A binder for a helical protein faces a chemical trade: it must cover nonpolar side chains closely enough to displace water, while leaving the polar groups among them either solvated or paired. The target here is a WXG100 family type VII secretion target protein from Streptomyces, and the binder is an 86-residue minibinder. All structures and binding effects described are computed, not measured at the bench.

Target sequence: MAGDGMKGADTSQLRTLSKTFGHQHTNLHELITALNNATKTSPSYWKGPRADRFRDDWEELRPTLSKFVDSLERARKETNSAAEANDQING

Starting binder sequence: SEILRRIRSNFSGEADELIDPLMRLLRTASEAGNPDLVIILAAIIVKVSGDNEEDLRNVAEAIKNLGDEEIRRALKLAIQIKKASS

Each trial mutates the parent sequence, meaning the best binder found so far.

## Trial 1: Position 36

Binding is examined for the Asp36Arg variant, and the prediction is parity with the parent sequence. Asp36, in the binder's second helix, has no lasting target contact, and arginine only grazes target Ala38. The reversed charge apparently finds no partner, and is not kept.

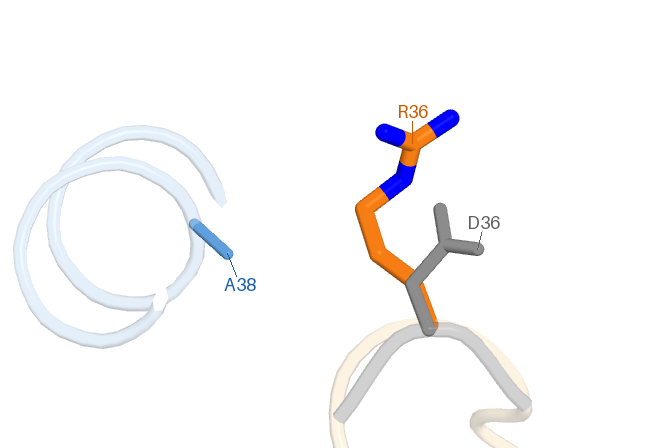
Asp36Arg near target Ala38, with the old side chain gray, the new one orange and target residues blue. These views use one predicted model apiece and draw its polar contacts as dashes; the text goes by what most predictions agree on, which may be fewer bonds.

## Trial 2: Position 32

Following Ala32Asp, the modelled complex shows unchanged binding. Alanine rests against target Trp46; aspartate adds a hydrogen bond to it and a salt bridge to target Arg50. Binder Asn34, however, loses its hydrogen bond to target Tyr45, which may offset the gain. The parent sequence stands.

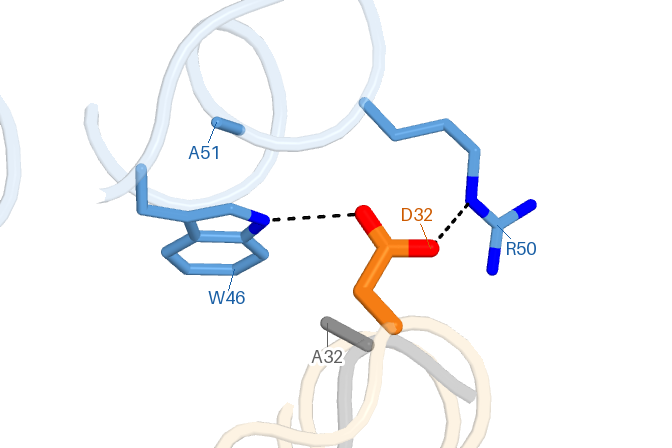
Ala32Asp beside target Trp46 and Arg50.

## Trial 3: Position 37

Leu37Ile is predicted to be affinity-neutral. Both isomers contact target Ala38, Trp46 and Phe54, and isoleucine also reaches Leu35. This nonpolar patch seems to accept either shape, and leucine stays.

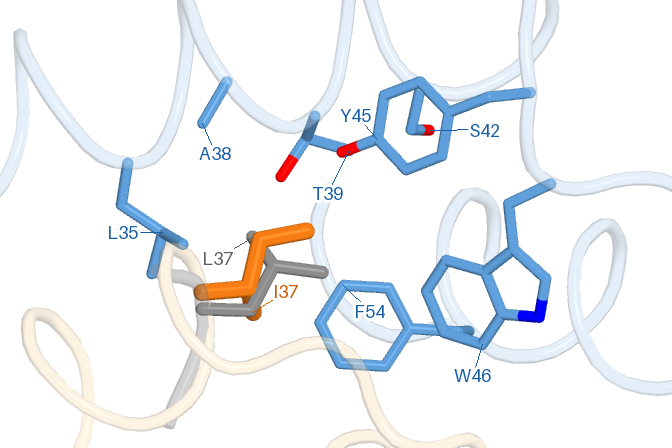
Leu37Ile among target Leu35, Ala38, Trp46 and Phe54.

## Trial 4: Positions 18, 29 and 41

Incorporating Leu18Asn, Ala29Val and Leu41Phe is expected to reduce affinity sharply. In the parent sequence, Leu18 covers target Leu61, Thr64, Leu65 and Phe68, Leu41 meets target Leu35 and Phe54, and Ala29 skims Phe54. The variant cannot be placed reliably and is discarded. Lost nonpolar coverage and crowding are both plausible causes.

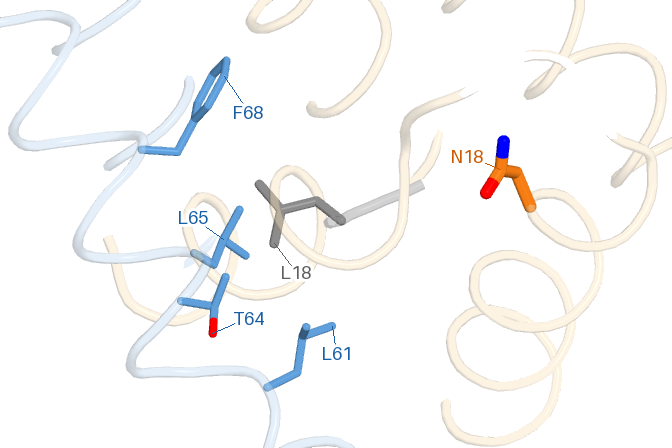
Leu18Asn, overlaid on the earlier pose, near target Leu61, Thr64, Leu65 and Phe68.

## Trial 5: Positions 7, 18 and 41

With Ile7Leu, Leu18Lys and Leu41Ala, predicted association deteriorates severely. The mutations reshape the side chain against target Phe21 and Ala75, put a charge at position 18 and trim away most of Leu41. No dependable binding arrangement emerges, so their effects cannot be separated, and none is kept.

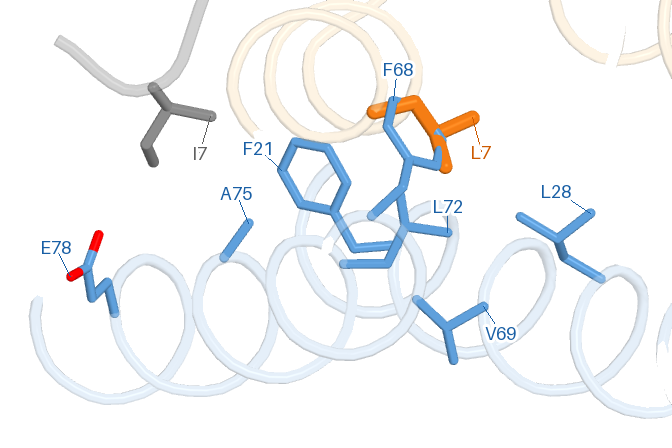
Ile7Leu, overlaid on the earlier pose, near target Phe21, Leu72 and Ala75.

## Trial 6: Positions 4, 14 and 18

Modelling places Leu4Ile, Glu14Leu and Leu18Tyr together below the parent sequence. Ile4 adds target Leu14 to the existing Leu17 contact, but binder Leu14 cannot make glutamate's hydrogen bond to target Ser71. Tyr18 bonds to the backbone of target Thr64 while giving up Leu61. The losses presumably outweigh the gains, and the set is dropped.

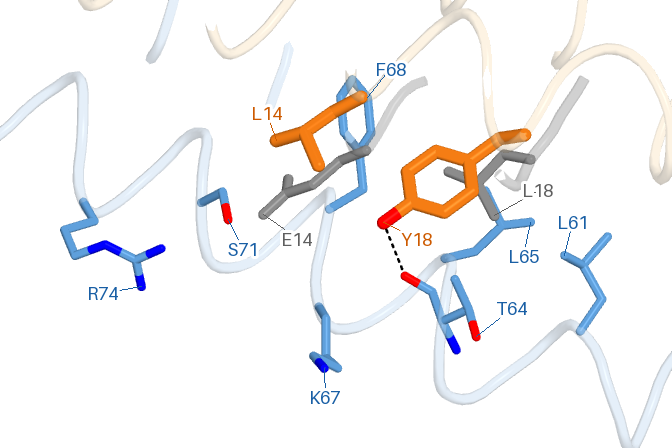
Leu18Tyr and Glu14Leu near target Leu61, Thr64, Phe68 and Ser71.

## Trial 7: Position 11

The Phe11Leu variant yields a predicted gain in binding. Leucine retains target Phe21, Phe68, Ser71 and Leu72, releasing only Ala75. Binder Glu14, Ala15 and Val48 gain contacts with target Lys67, Phe68 and Leu28, respectively, although binder Lys47 loses its hydrogen bond to target Gln24. The smaller side chain may let the helices settle together better. This variant becomes the parent sequence.

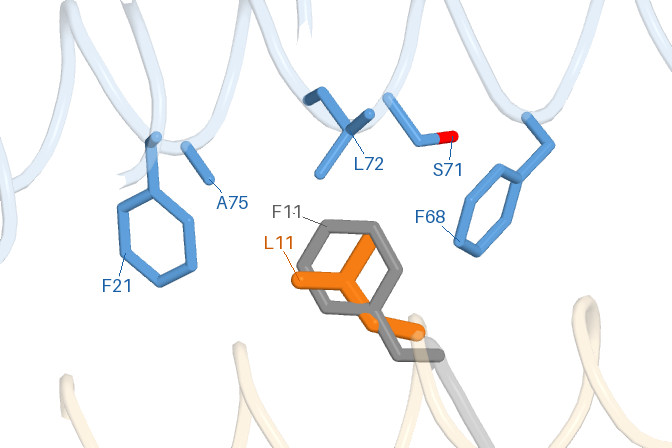
Phe11Leu among target Phe21, Phe68, Ser71, Leu72 and Ala75.

## Trial 8: Position 18

Following Leu18Glu, the computed complex shows greatly impaired binding. Glutamate holds none of leucine's contacts with target Leu61, Thr64, Leu65 and Phe68, and the binder shifts. A short side chain ending in a carboxylate is probably too costly to dehydrate against this largely nonpolar surface. Leucine stays.

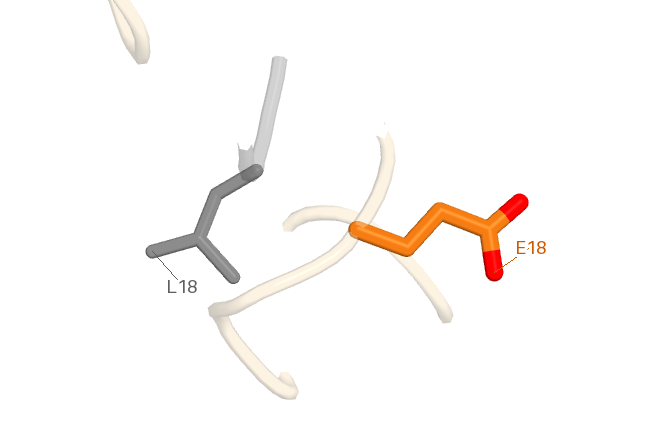
Leu18Glu, with the old binder overlaid on the new pose and no target residue near enough to draw.

## Trial 9: Positions 10, 37 and 50

Asn10Arg, Leu37Ile and Gly50Gln are jointly predicted to be affinity-neutral. Where asparagine hardly reached the target, Arg10 forms a salt bridge with target Glu78, though close to the like charge of Arg74. Ile37 trades target Ala38 for Leu35, and Gln50 merely brushes target Gln24, Phe68 and Leu72. The parent sequence is unchanged.

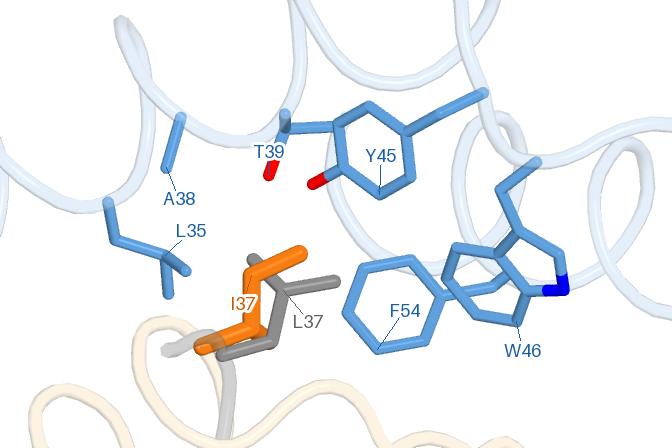
Leu37Ile near target Leu35, Ala38, Trp46 and Phe54.

## Trial 10: Position 25

Incorporating Leu25Tyr is expected to reduce affinity. Tyrosine keeps leucine's contacts with target Phe54, Asp57 and Trp58, adds Leu61 and hydrogen-bonds to the Asp57 backbone. Yet binder Leu18 loses target Leu61, and binder Val48 loses target Leu28, suggesting that the bulky ring disturbs packing elsewhere. It is not adopted.

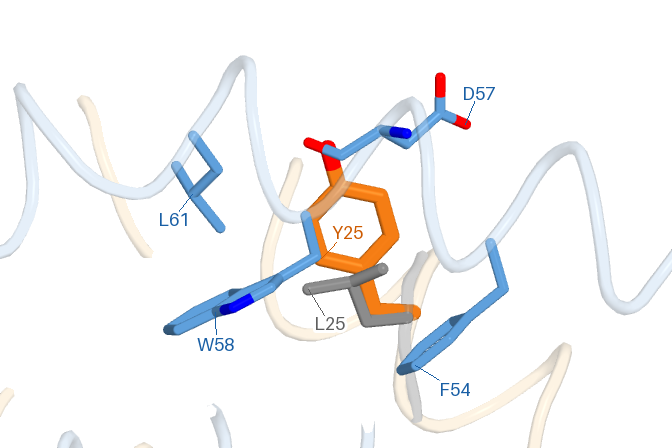
Leu25Tyr against target Phe54, Asp57, Trp58 and Leu61.

## Trial 11: Positions 25, 37 and 43

With Leu25Lys, Leu37Arg and Ala43Glu, modelled association deteriorates drastically. All three put charges where nonpolar side chains met the target: at Phe54 and Trp58, at Trp46 and Phe54, and at Leu31. The cost of burying them may explain why no credible complex results. The set is rejected.

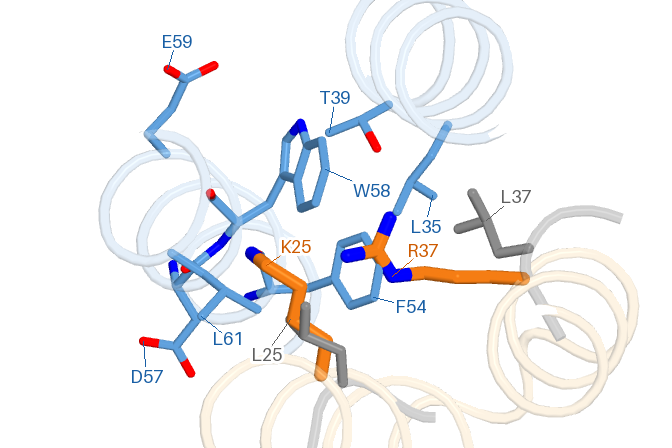
Leu37Arg and Leu25Lys, overlaid on the earlier pose, near target Leu35, Phe54 and Trp58.

## Trial 12: Positions 11, 25 and 34

Calculation puts Leu11Met, Leu25Ile and Asn34Val together level with the parent sequence. Met11 loses target Phe21, Ile25 swaps target Trp58 for Leu61, and Val34 replaces a hydrogen bond to target Tyr45 with packing against Tyr45 and Trp46. These exchanges appear to balance, and none is retained.

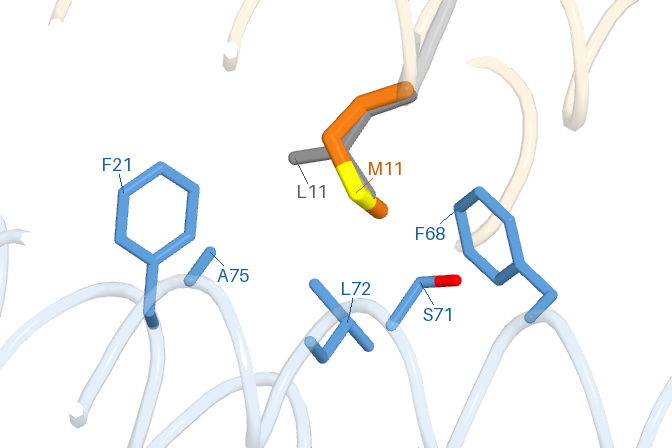
Leu11Met near target Phe21, Phe68, Ser71 and Leu72.

## Trial 13: Positions 32, 47 and 50

For Ala32Glu, Lys47Ile and Gly50Gln combined, the computed result is a gain in binding. Glu32 hydrogen-bonds to target Trp46 and pairs with Arg50. Ile47 extends lysine's contact with target Leu28 to Gln24 and Asn27. Gln50, where glycine offered nothing, hydrogen-bonds to target Gln24 and touches Phe68. No mutation can be credited alone, and all three enter the parent sequence.

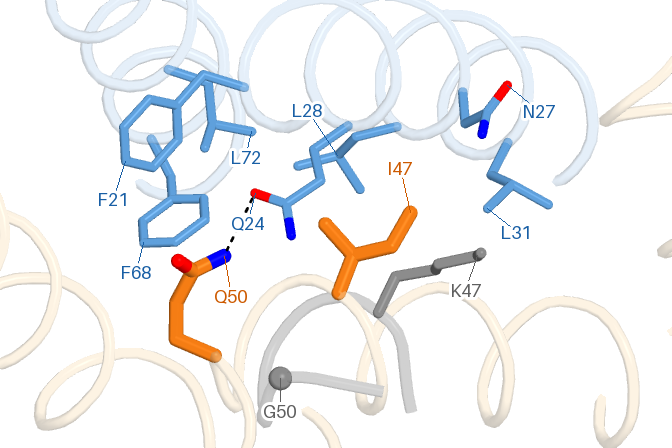
Lys47Ile and Gly50Gln near target Gln24, Asn27, Leu28 and Phe68.

## Trial 14: Positions 14, 48 and 86

Following Glu14Thr, Val48Gln and Ser86Trp, predicted binding is impaired. Thr14 still touches target Phe68 but lacks the hydrogen bond to Ser71, and Gln48 sets a polar amide against the same ring; either could be costly. Trp86, at the previously unengaged chain end, only skims target Thr20. The set is dropped.

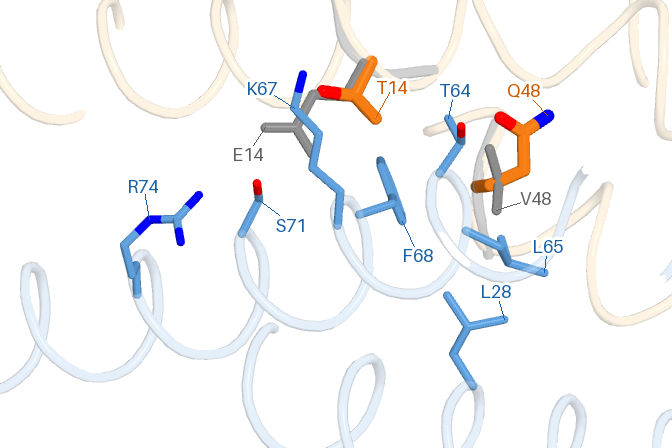
Glu14Thr and Val48Gln near target Phe68 and Ser71.

## Trial 15: Positions 10, 37 and 78

Asn10Arg, Leu37Ile and Ala78Ile are jointly predicted to be affinity-enhancing. Arg10 takes over the salt bridge to target Glu78 from binder Arg6, and Ile37 adds target Leu35. Binder position 78 makes no steady target contact before or after, but the backbone of binder Ala84 now hydrogen-bonds to target His23. Because the first two mutations appeared in a neutral set in trial 9, Ile78 or the altered background may matter; the contacts do not settle this. All three are carried forward.

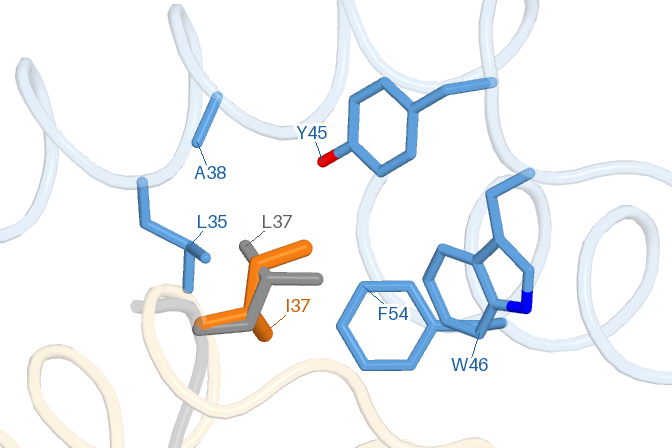
Leu37Ile among target Leu35, Trp46 and Phe54.

## Trial 16: Positions 8, 18 and 85

Incorporating Arg8Met, Leu18Arg and Ser85Glu is not expected to alter affinity. Met8 meets target Phe21, where arginine only grazed Leu17, and Glu85 adds a hydrogen bond to target Gln24. Arg18 loses target Leu61 but lies along Thr64, Leu65 and Phe68, bonding to the Thr64 backbone. Its long stem may partly replace leucine, or the other mutations may compensate. The parent sequence stands.

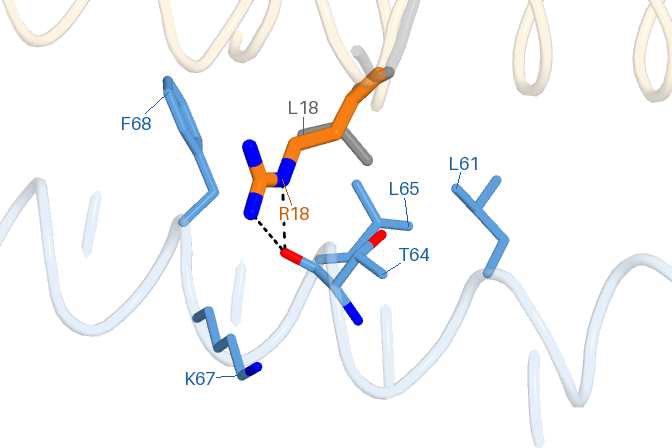
Leu18Arg near target Leu61, Thr64, Leu65 and Phe68.

## Trial 17: Positions 4, 18 and 48

With Leu4Phe, Leu18Met and Val48Arg, modelled association deteriorates. Phe4 loses target Gln13 and Leu14, Met18 loses target Leu61 and Thr64, and Arg48 scarcely reaches target Phe68, against which valine packed. Coverage thins at every site, a likely cause, and the set is rejected.

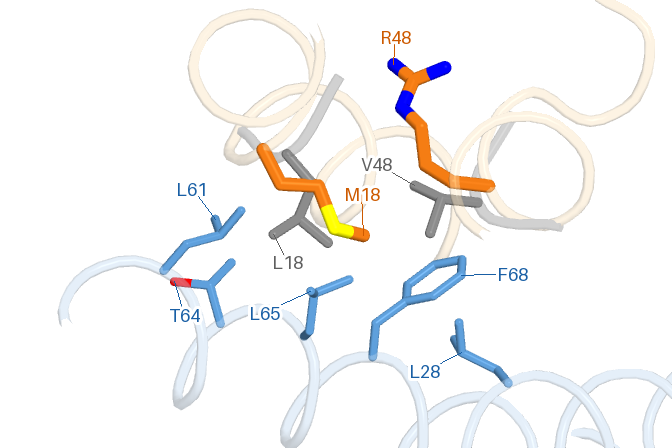
Leu18Met and Val48Arg near target Leu61, Thr64, Leu65 and Phe68.

## What the target wants

The best design comes from trial 15 and carries Asn10Arg, Phe11Leu, Ala32Glu, Leu37Ile, Lys47Ile, Gly50Gln and Ala78Ile. Its interface is modelled with confidence, and its predicted binding far exceeds that of the starting binder.

Final binder sequence: SEILRRIRSRLSGEADELIDPLMRLLRTASEEGNPDIVIILAAIIVIVSQDNEEDLRNVAEAIKNLGDEEIRRALKLIIQIKKASS

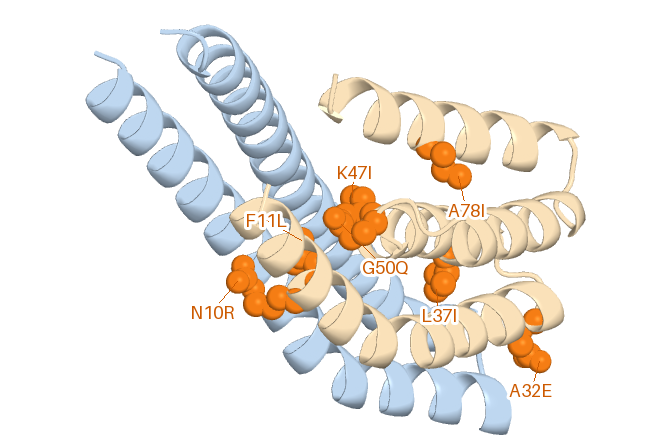
The final complex, with the target pale blue, the binder pale orange and side chains that differ from the start as orange spheres.

The predictions favor medium-sized aliphatic side chains along the target's nonpolar face. In the binder's first helix, Ile7 and Leu11 cover target Phe21, Leu18 covers Leu61, Leu65 and Phe68, and Leu25 covers Phe54 and Trp58. In the second, leucine or isoleucine at 37 meets target Trp46 and Phe54, while binder Ile40, Leu41, Ile44, Ile47 and Val48 span target Leu28, Leu31, Leu35 and Phe68.

Around this core, the favored design pairs binder Arg10 with target Glu78, binder Glu14 with target Ser71, binder Glu32 with target Arg50, and binder Gln50 with target Gln24, although no trial establishes a gain from any one pairing.

The predictions disfavor aromatic rings at binder positions 11 and 25, and glutamate at 18 most sharply, though arginine there is tolerated in one combination. With less certainty, since the mutations came in groups, they also disfavor replacing Glu14 or Leu41, putting polar groups at 48, and introducing charges at 25, 37 and 43 together.